Reshaping a minibinder against a helical prophage protein

The target is a prophage protein from Enterobacteriaceae, or possibly one domain of it. The binding site is helical, combining greasy side chains such as Ile18, Leu55, Leu62, Ile66 and Ile69 with polar ones such as Gln15, Thr59, Asp60 and Asp65.

Target sequence: MCNKTTPDAAEEAMQILIRALVDVTHMVEIMERKSQSEHEKRKLKTIKIIAKNSLIKVTDILNEDIKRIREKICDA

The starting binder has 74 residues and meets the target mainly through its third and fourth helices: SKIEELLEYLRRARNGDASLEDIKEFVRSLGIRDDRLVSQIAFAFLIQYQILARILGEEEARRIQEARLRELLA

The two are predicted to dock like this:
Amino acid sequence: MCNKTTPDAAEEAMQILIRALVDVTHMVEIMERKSQSEHEKRKLKTIKIIAKNSLIKVTDILNEDIKRIREKICDA
Amino acid sequence: SKIEELLEYLRRARNGDASLEDIKEFVRSLGIRDDRLVSQIAFAFLIQYQILARILGEEEARRIQEARLRELLA
Repeated sequence: MCNKTTPDAAEEAMQILIRALVDVTHMVEIMERKSQSEHEKRKLKTIKIIAKNSLIKVTDILNEDIKRIREKICDA
Repeated sequence: SKIEELLEYLRRARNGDASLEDIKEFVRSLGIRDDRLVSQIAFAFLIQYQILARILGEEEARRIQEARLRELLA
């Protein structure tokens, strides 16, 4: 009786998306450093902020999930 | 302290010197016995730290993670 869930699949999917955003952040940082256009640098900085803010929100969600699990254990 | 121990495991795991299983064992040492919850918590700790360290650097990541752990374990 093996009741499979999808935590490994969800964890794998999350890791793929996180790696993609980290890679986007890195690529944008390289492009920003090489650019000689202030207009282009502003666009690149905006993209970098969007990616970093999304990643920080992921850490907030993960921390809230831990808190919710802790509350279940403490109530038991 | 347990917080310092976990932070060191997280730093080592990021550098390839420790594994998710090391973090799971730490989570079990906190009295959590459900394997599914152990995995969820260990994964969340590891991924949080990896993200924070990449974006903000090791010093800031450690400070944020420590603060979150102190709130969690208080």

All structures here are computed, and every change in binding is a model's judgment of a predicted interface, never a measurement. Each mutant is built on and compared with the best design so far, the incumbent. Substitutions are always in the binder.

The first mutant combines Arg36 to Met, Phe43 to Trp, Ile47 to Ser and Leu52 to Pro, all in helix 3. Arg36 has no steady partner, while Phe43 touches target Glu11, Met14 and Gln15, Ile47 target Gln15 and Leu62, and Leu52 target Thr59. Predicted affinity falls sharply, and no reliable bound arrangement emerges. Proline disrupts helices and is an obvious suspect, though any of the substitutions could contribute.

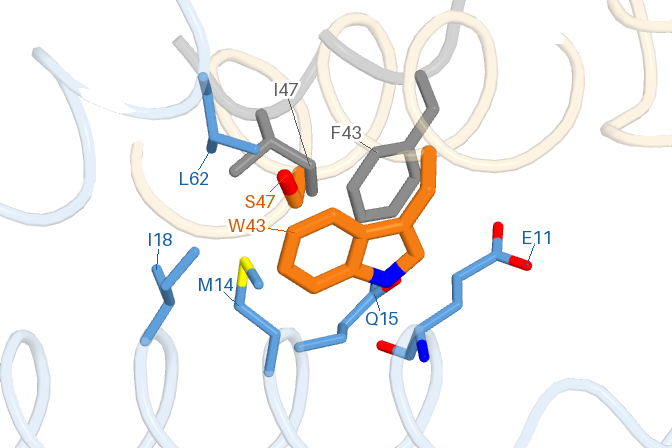
Phe43 to Trp and Ile47 to Ser near target Met14, Gln15 and Leu62, with old side chains gray, new ones orange and target residues blue. These views use one predicted model apiece and draw its polar contacts as dashes; only those that persist from model to model count as bonds in the text.

Next come Ile47 to Phe and Arg68 to Glu. Ile47 lies against target Gln15 and Leu62; Arg68, in helix 4, hydrogen-bonds to target Thr59, pairs with Asp60 and touches Asn63. The pair is predicted to be severely damaging, leaving the binder's placement uncertain. Glutamate would plausibly repel target Asp60, but the bulkier ring may also matter.

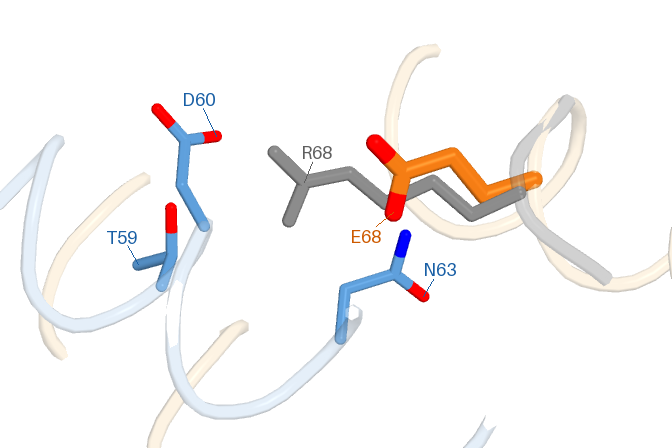
Arg68 to Glu, overlaid on the earlier pose, with target Thr59, Asp60 and Asn63.

Ile51 in helix 3 nestles among target Ile18, Leu55, Val58 and Thr59, and Glu71 in helix 4 forms a salt bridge with target Lys67. Changing Ile51 to Ser and Glu71 to Asp is expected to reduce affinity. Serine reaches only target Leu55, and aspartate keeps the bridge but sits near the like-charged target Glu64. Lost packing and repulsion could both be responsible.

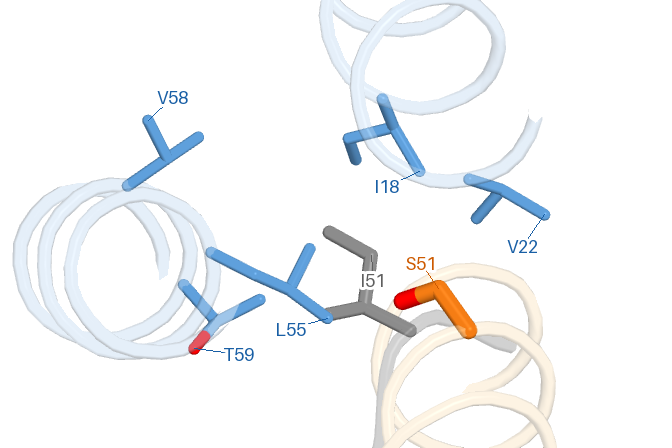
Ile51 to Ser with target Ile18, Leu55, Val58 and Thr59.

Arg68 to Gly, on its own, removes the side chain that engages target Thr59, Asp60 and Asn63. Predicted affinity drops steeply, with no convincing complex. The arginine's polar network probably helps fix the binder in place, although glycine may also loosen helix 4.

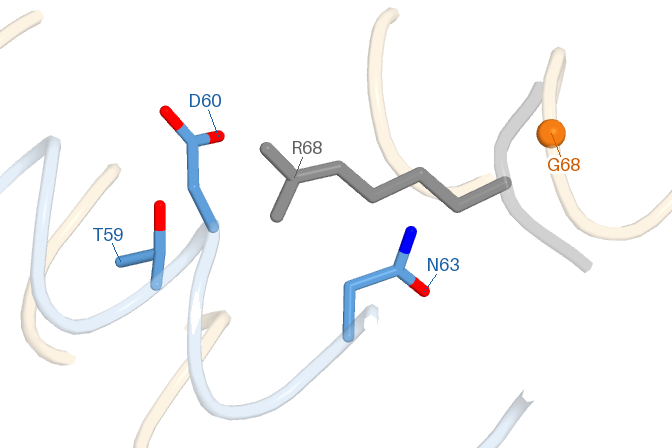
Arg68 to Gly, overlaid on the earlier pose, with target Thr59, Asp60 and Asn63.

In helix 3, Ala44 faces target Leu62 and Ile66, and Leu52 rests on target Thr59. Ala44 to Asn with Leu52 to Tyr is predicted to be damaging. Both retain their partners and Asn44 adds a hydrogen bond to target Asp65, but the binder shifts, and Phe43, Phe45 and Gln48 each lose some packing.

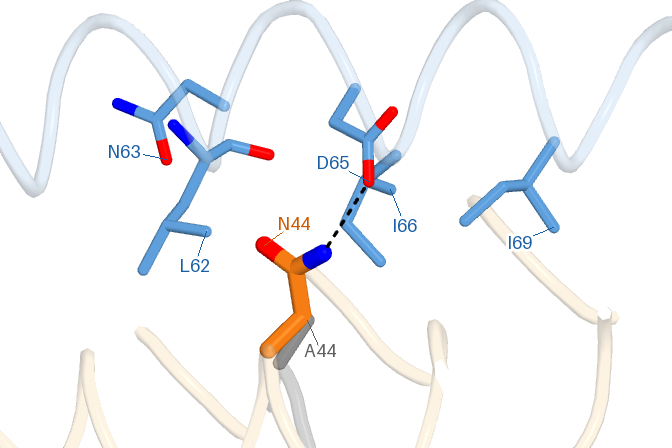
Ala44 to Asn with target Leu62, Asp65 and Ile66.

Ala44 to Asn then appears alone, at the same spot beside target Leu62 and Ile66. It is predicted to be tolerated, and the incumbent stays. Asparagine keeps both contacts and hydrogen-bonds to the backbone of target Leu62. This points to Tyr52, alone or in combination, as the previous mutant's problem.

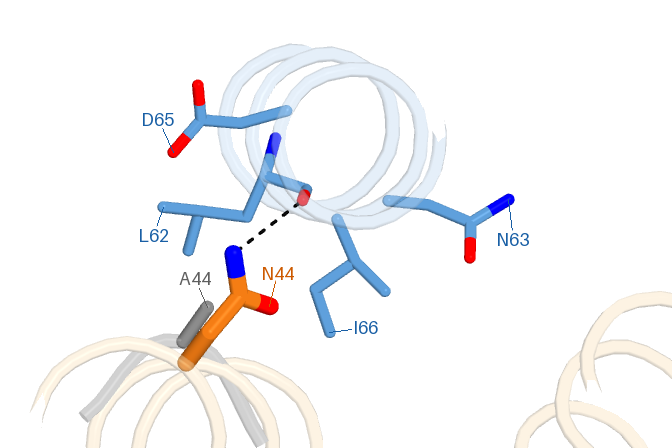
Ala44 to Asn with target Leu62, Asn63 and Ile66.

Leu37 to Ala and Ile51 to Ala alter two places along helix 3, the first touching target Ile69 and Ile73, the second the patch around target Ile18 and Leu55. The mutant is expected to reduce affinity greatly and finds no dependable pose. Shortening both side chains likely removes too much hydrophobic contact.

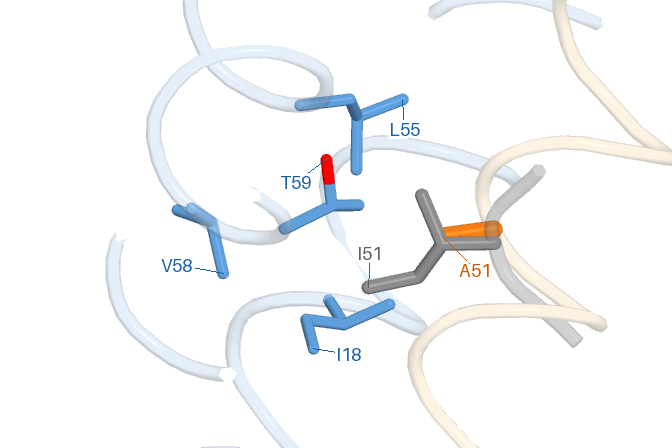
Ile51 to Ala with target Ile18, Leu55, Val58 and Thr59.

Another mutant joins Leu37 to Met, Ile41 to Tyr, Leu52 to Ile and Leu72 to Ala. Leu37 and Ile41 together cover target Ile66, Ile69 and Ile73, Leu52 meets target Thr59, and Leu72 in helix 4 lies on target Ile66, Lys67 and Arg70. The set is predicted to be highly damaging, and the docking becomes uncertain. Packing around target Ile66 may be upset, but no single substitution can be blamed.

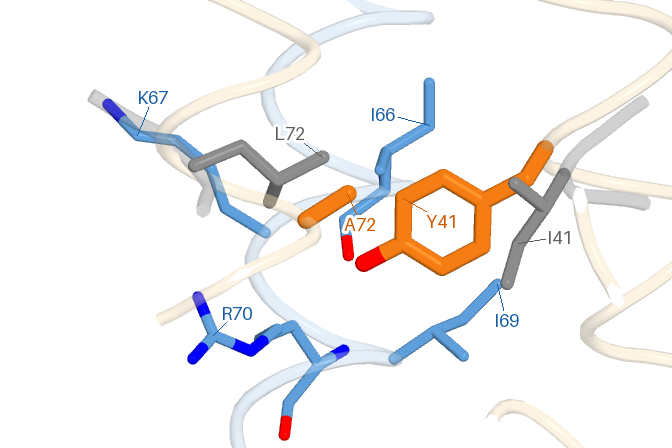
Leu72 to Ala and Ile41 to Tyr, overlaid on the earlier pose, with target Ile66, Lys67, Ile69 and Arg70.

Leu72 to Glu alone puts an acid where leucine touches target Ile66, Lys67 and Arg70. Predicted affinity plunges, and no trustworthy pose remains. Despite the positive neighbors, the position seems to need a greasy group to cover target Ile66.

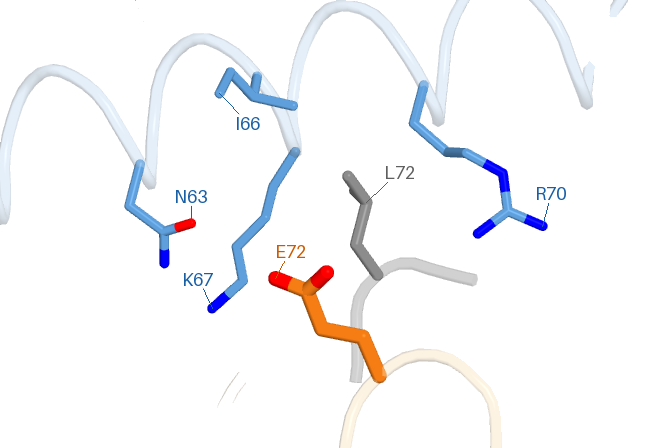
Leu72 to Glu, overlaid on the earlier pose, with target Ile66, Lys67 and Arg70.

Phe43 to Ala is paired with Gln48 to Asp. The ring sits on target Glu11, Met14 and Gln15, and the glutamine, also in helix 3, on target Thr59, Leu62 and Asn63. A large fall in affinity is predicted, without a settled binding mode. Losing the ring and burying a charge could each be costly.

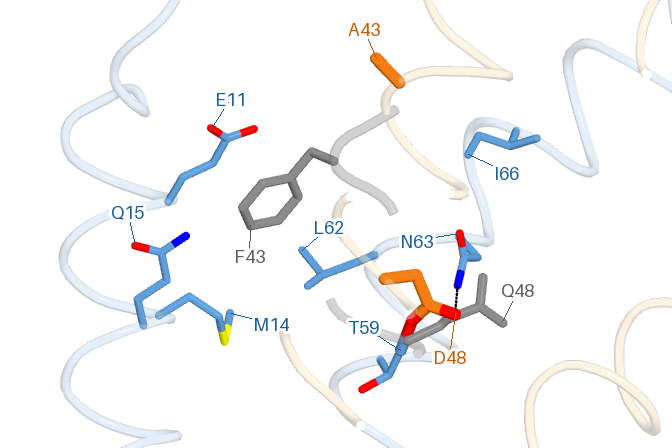
Gln48 to Asp and Phe43 to Ala with target Met14, Gln15, Thr59 and Leu62.

Ile47 to Met changes a residue touching target Gln15 and Leu62, while Gln65 to Met changes one with no steady target contact. The pair is predicted to be advantageous and becomes the incumbent. Met47 keeps target Gln15 and trades Leu62 for Ile18, perhaps because an unbranched chain fits more easily. Met65 still has no steady partner, though an indirect contribution is possible.

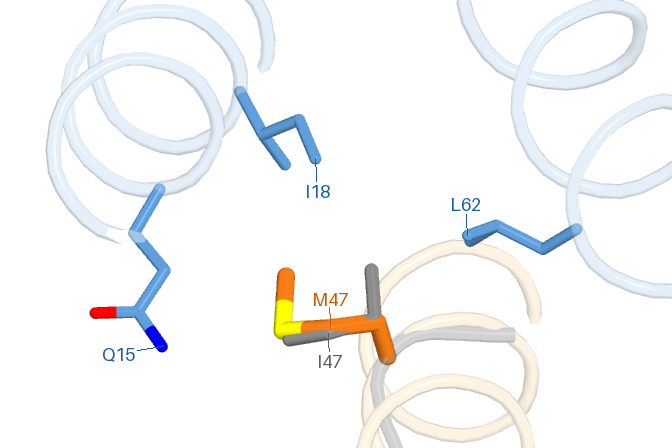
Ile47 to Met with target Gln15, Ile18 and Leu62.

Gln40 in helix 3 now hydrogen-bonds to target Asp65 and touches Ile69. With Gln40 to Arg, predicted affinity holds about level, and the substitution is not kept. Arginine forms a salt bridge with target Asp65 but approaches the target's own Arg68, so attraction and repulsion may cancel.

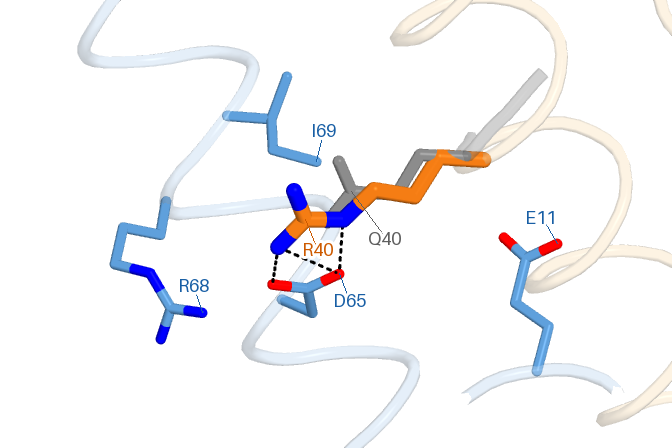
Gln40 to Arg with target Asp65, Arg68 and Ile69.

Leu37 to Phe, Phe43 to Leu, Ala44 to Leu and Leu72 to Lys arrive together. The old residues touch, respectively, target Ile69, the Met14 patch, Leu62 and Ile66, and Ile66 and Lys67. Predicted affinity falls. Phe37 adds target Ile73, Leu44 adds Asp65 and Lys72 hydrogen-bonds to Asn63, but Leu43 only grazes target Glu11. Uncovering that patch may outweigh the new contacts.

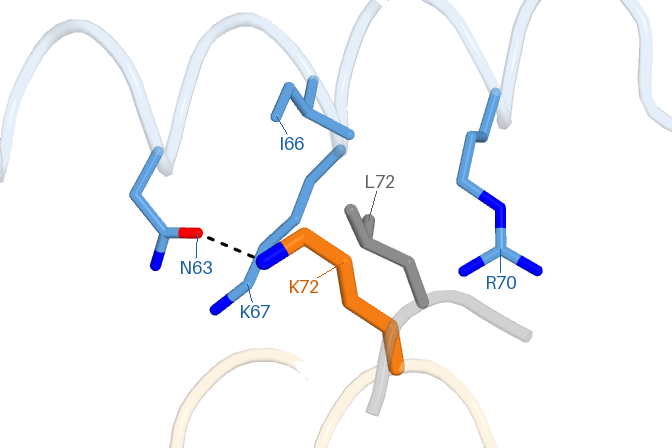
Leu72 to Lys with target Asn63, Ile66 and Arg70.

The next mutant brings Ala44 to Asn, Gln48 to Met, Arg54 to Phe and Leu72 to Phe. Ala44 and Gln48 share target Leu62, Arg54 in helix 3 touches target Val22, and Leu72 meets target Ile66 and Lys67. The combination is expected to enhance affinity, and all four carry forward. Phe54 spreads across target Val22, Thr25, His26 and Leu55, Met48 keeps glutamine's partners, and Phe72 covers target Ile66 and Arg70. Asn44 hydrogen-bonds to target Asp65 and the Leu62 backbone. More hydrophobic burial is a reasonable explanation, though the credit cannot be divided.

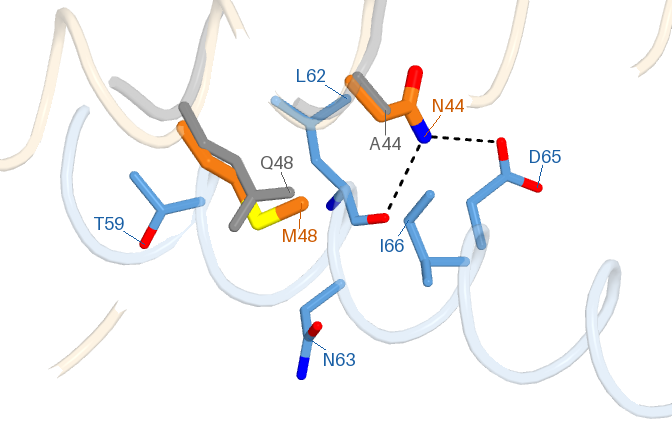
Gln48 to Met and Ala44 to Asn with target Thr59, Leu62, Asn63 and Asp65.

Ala74 to Gly alters the binder's terminal residue, whose backbone hydrogen-bonds to target Arg70. The change is predicted to be tolerated but is not adopted. Glycine only brushes that arginine, suggesting the bond adds little.

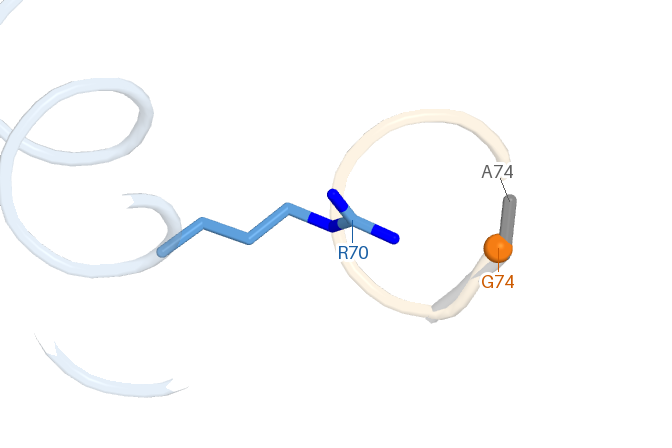
Ala74 to Gly with target Arg70.

Phe43 to Gln places an amide where the ring meets target Glu11, Met14 and Gln15. This is expected to reduce affinity. Glutamine makes just a glancing contact with target Glu11, much as leucine did, so the ring's broad face is probably what counts.

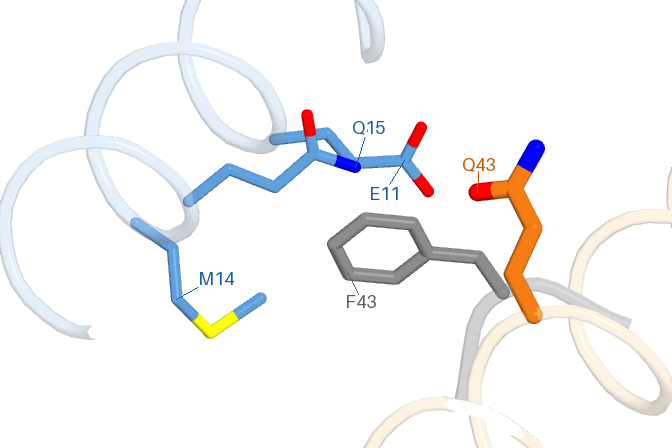
Phe43 to Gln with target Glu11, Met14 and Gln15.

Ile55 to Val trims a helix 3 side chain that touches target Lys52, Leu55 and Ile56. Predicted affinity rises, giving a new incumbent. Valine keeps those partners, and the binder's Leu56 now reaches target Ile56. The smaller side chain may let the helices settle closer.

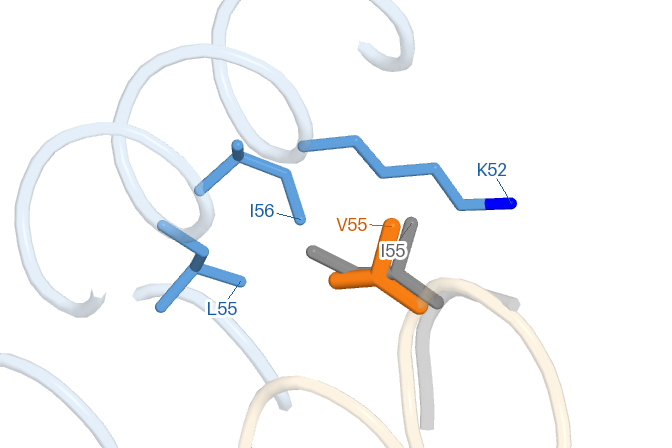
Ile55 to Val with target Lys52, Leu55 and Ile56.

Ile51 to Gln revisits the position among target Ile18, Leu55, Val58 and Thr59. Predicted affinity is essentially unchanged, so isoleucine stays. Glutamine loses only target Val58. Its length apparently preserves packing that serine and alanine cannot supply, though those came with other substitutions.

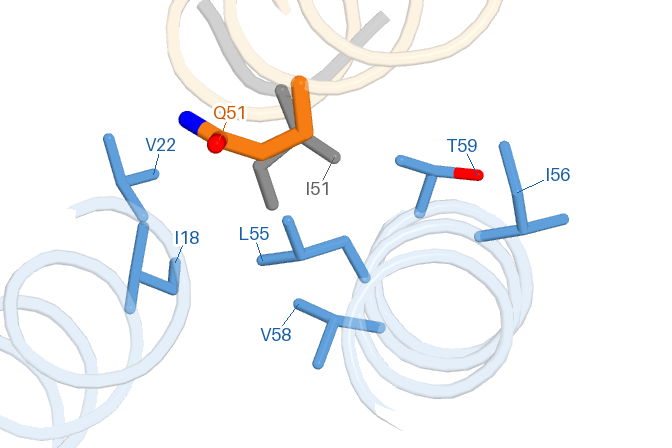
Ile51 to Gln with target Ile18, Leu55, Val58 and Thr59.

Glu21 to Thr, Ile41 to Phe, Phe43 to Arg and Ile51 to Phe make up another mutant. Glu21 in helix 2 has no steady partner, Ile41 touches target Ile66 and Ile69, Phe43 the target's Met14 patch, and Ile51 its Ile18 patch. The result is predicted to be very damaging. Arg43 pairs with target Glu11 but gives up the ring's packing, Phe41 adds target Ile73, and Phe51 swaps target Leu55 for Val22. Asn44 loses its hold on target Leu62, so the new rings may be wedging the helices apart.

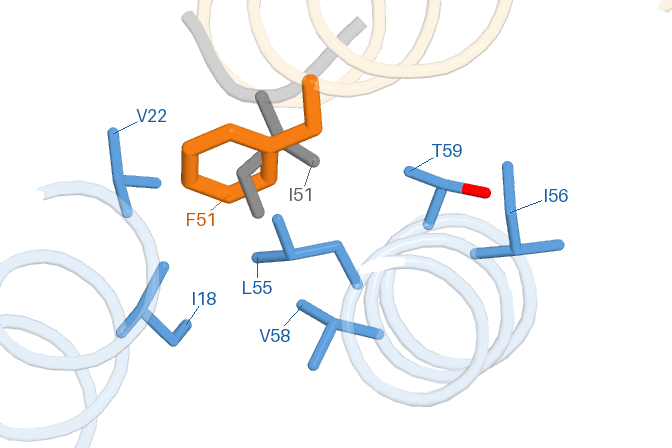
Ile51 to Phe with target Ile18, Val22, Leu55 and Val58.

The best design overall is the Ile55 to Val mutant, which also carries Asn44, Met47, Met48, Phe54, Met65 and Phe72. Its interface is modelled with confidence, and its predicted binding is far better than the starting design's.

Final sequence: SKIEELLEYLRRARNGDASLEDIKEFVRSLGIRDDRLVSQIAFNFLMMYQILAFVLGEEEARRIMEARLREFLA

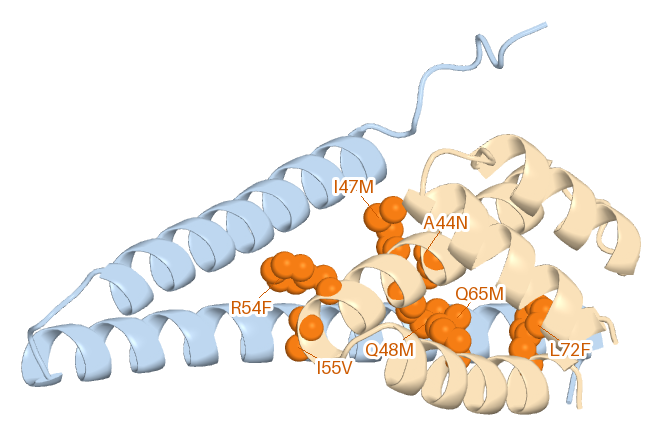
The final complex, with the target pale blue, the binder pale orange and side chains differing from the start as orange spheres.

For this target, the predictions favor a long, mostly hydrophobic face on the binder's helix 3, backed by helix 4. Single substitutions support phenylalanine at 43 against target Met14 and Gln15, a compact valine at 55, arginine at 68 beside target Thr59 and Asp60, and a hydrophobic residue at 72 over target Ile66. Position 51 seems to need a medium-sized side chain, not necessarily a nonpolar one. Methionines at 47 and 48 and phenylalanines at 54 and 72 are favored only as parts of combinations, while Leu37 and Ile41 cover target Ile69 throughout the incumbents.

The predictions argue against glycine at 68, glutamate at 72 and losing the ring at 43, and less directly against acids at 48 or 68, tiny residues at 51, and proline or tyrosine at 52. An added salt bridge or hydrogen bond, as at 40 or 44, does not by itself raise predicted affinity.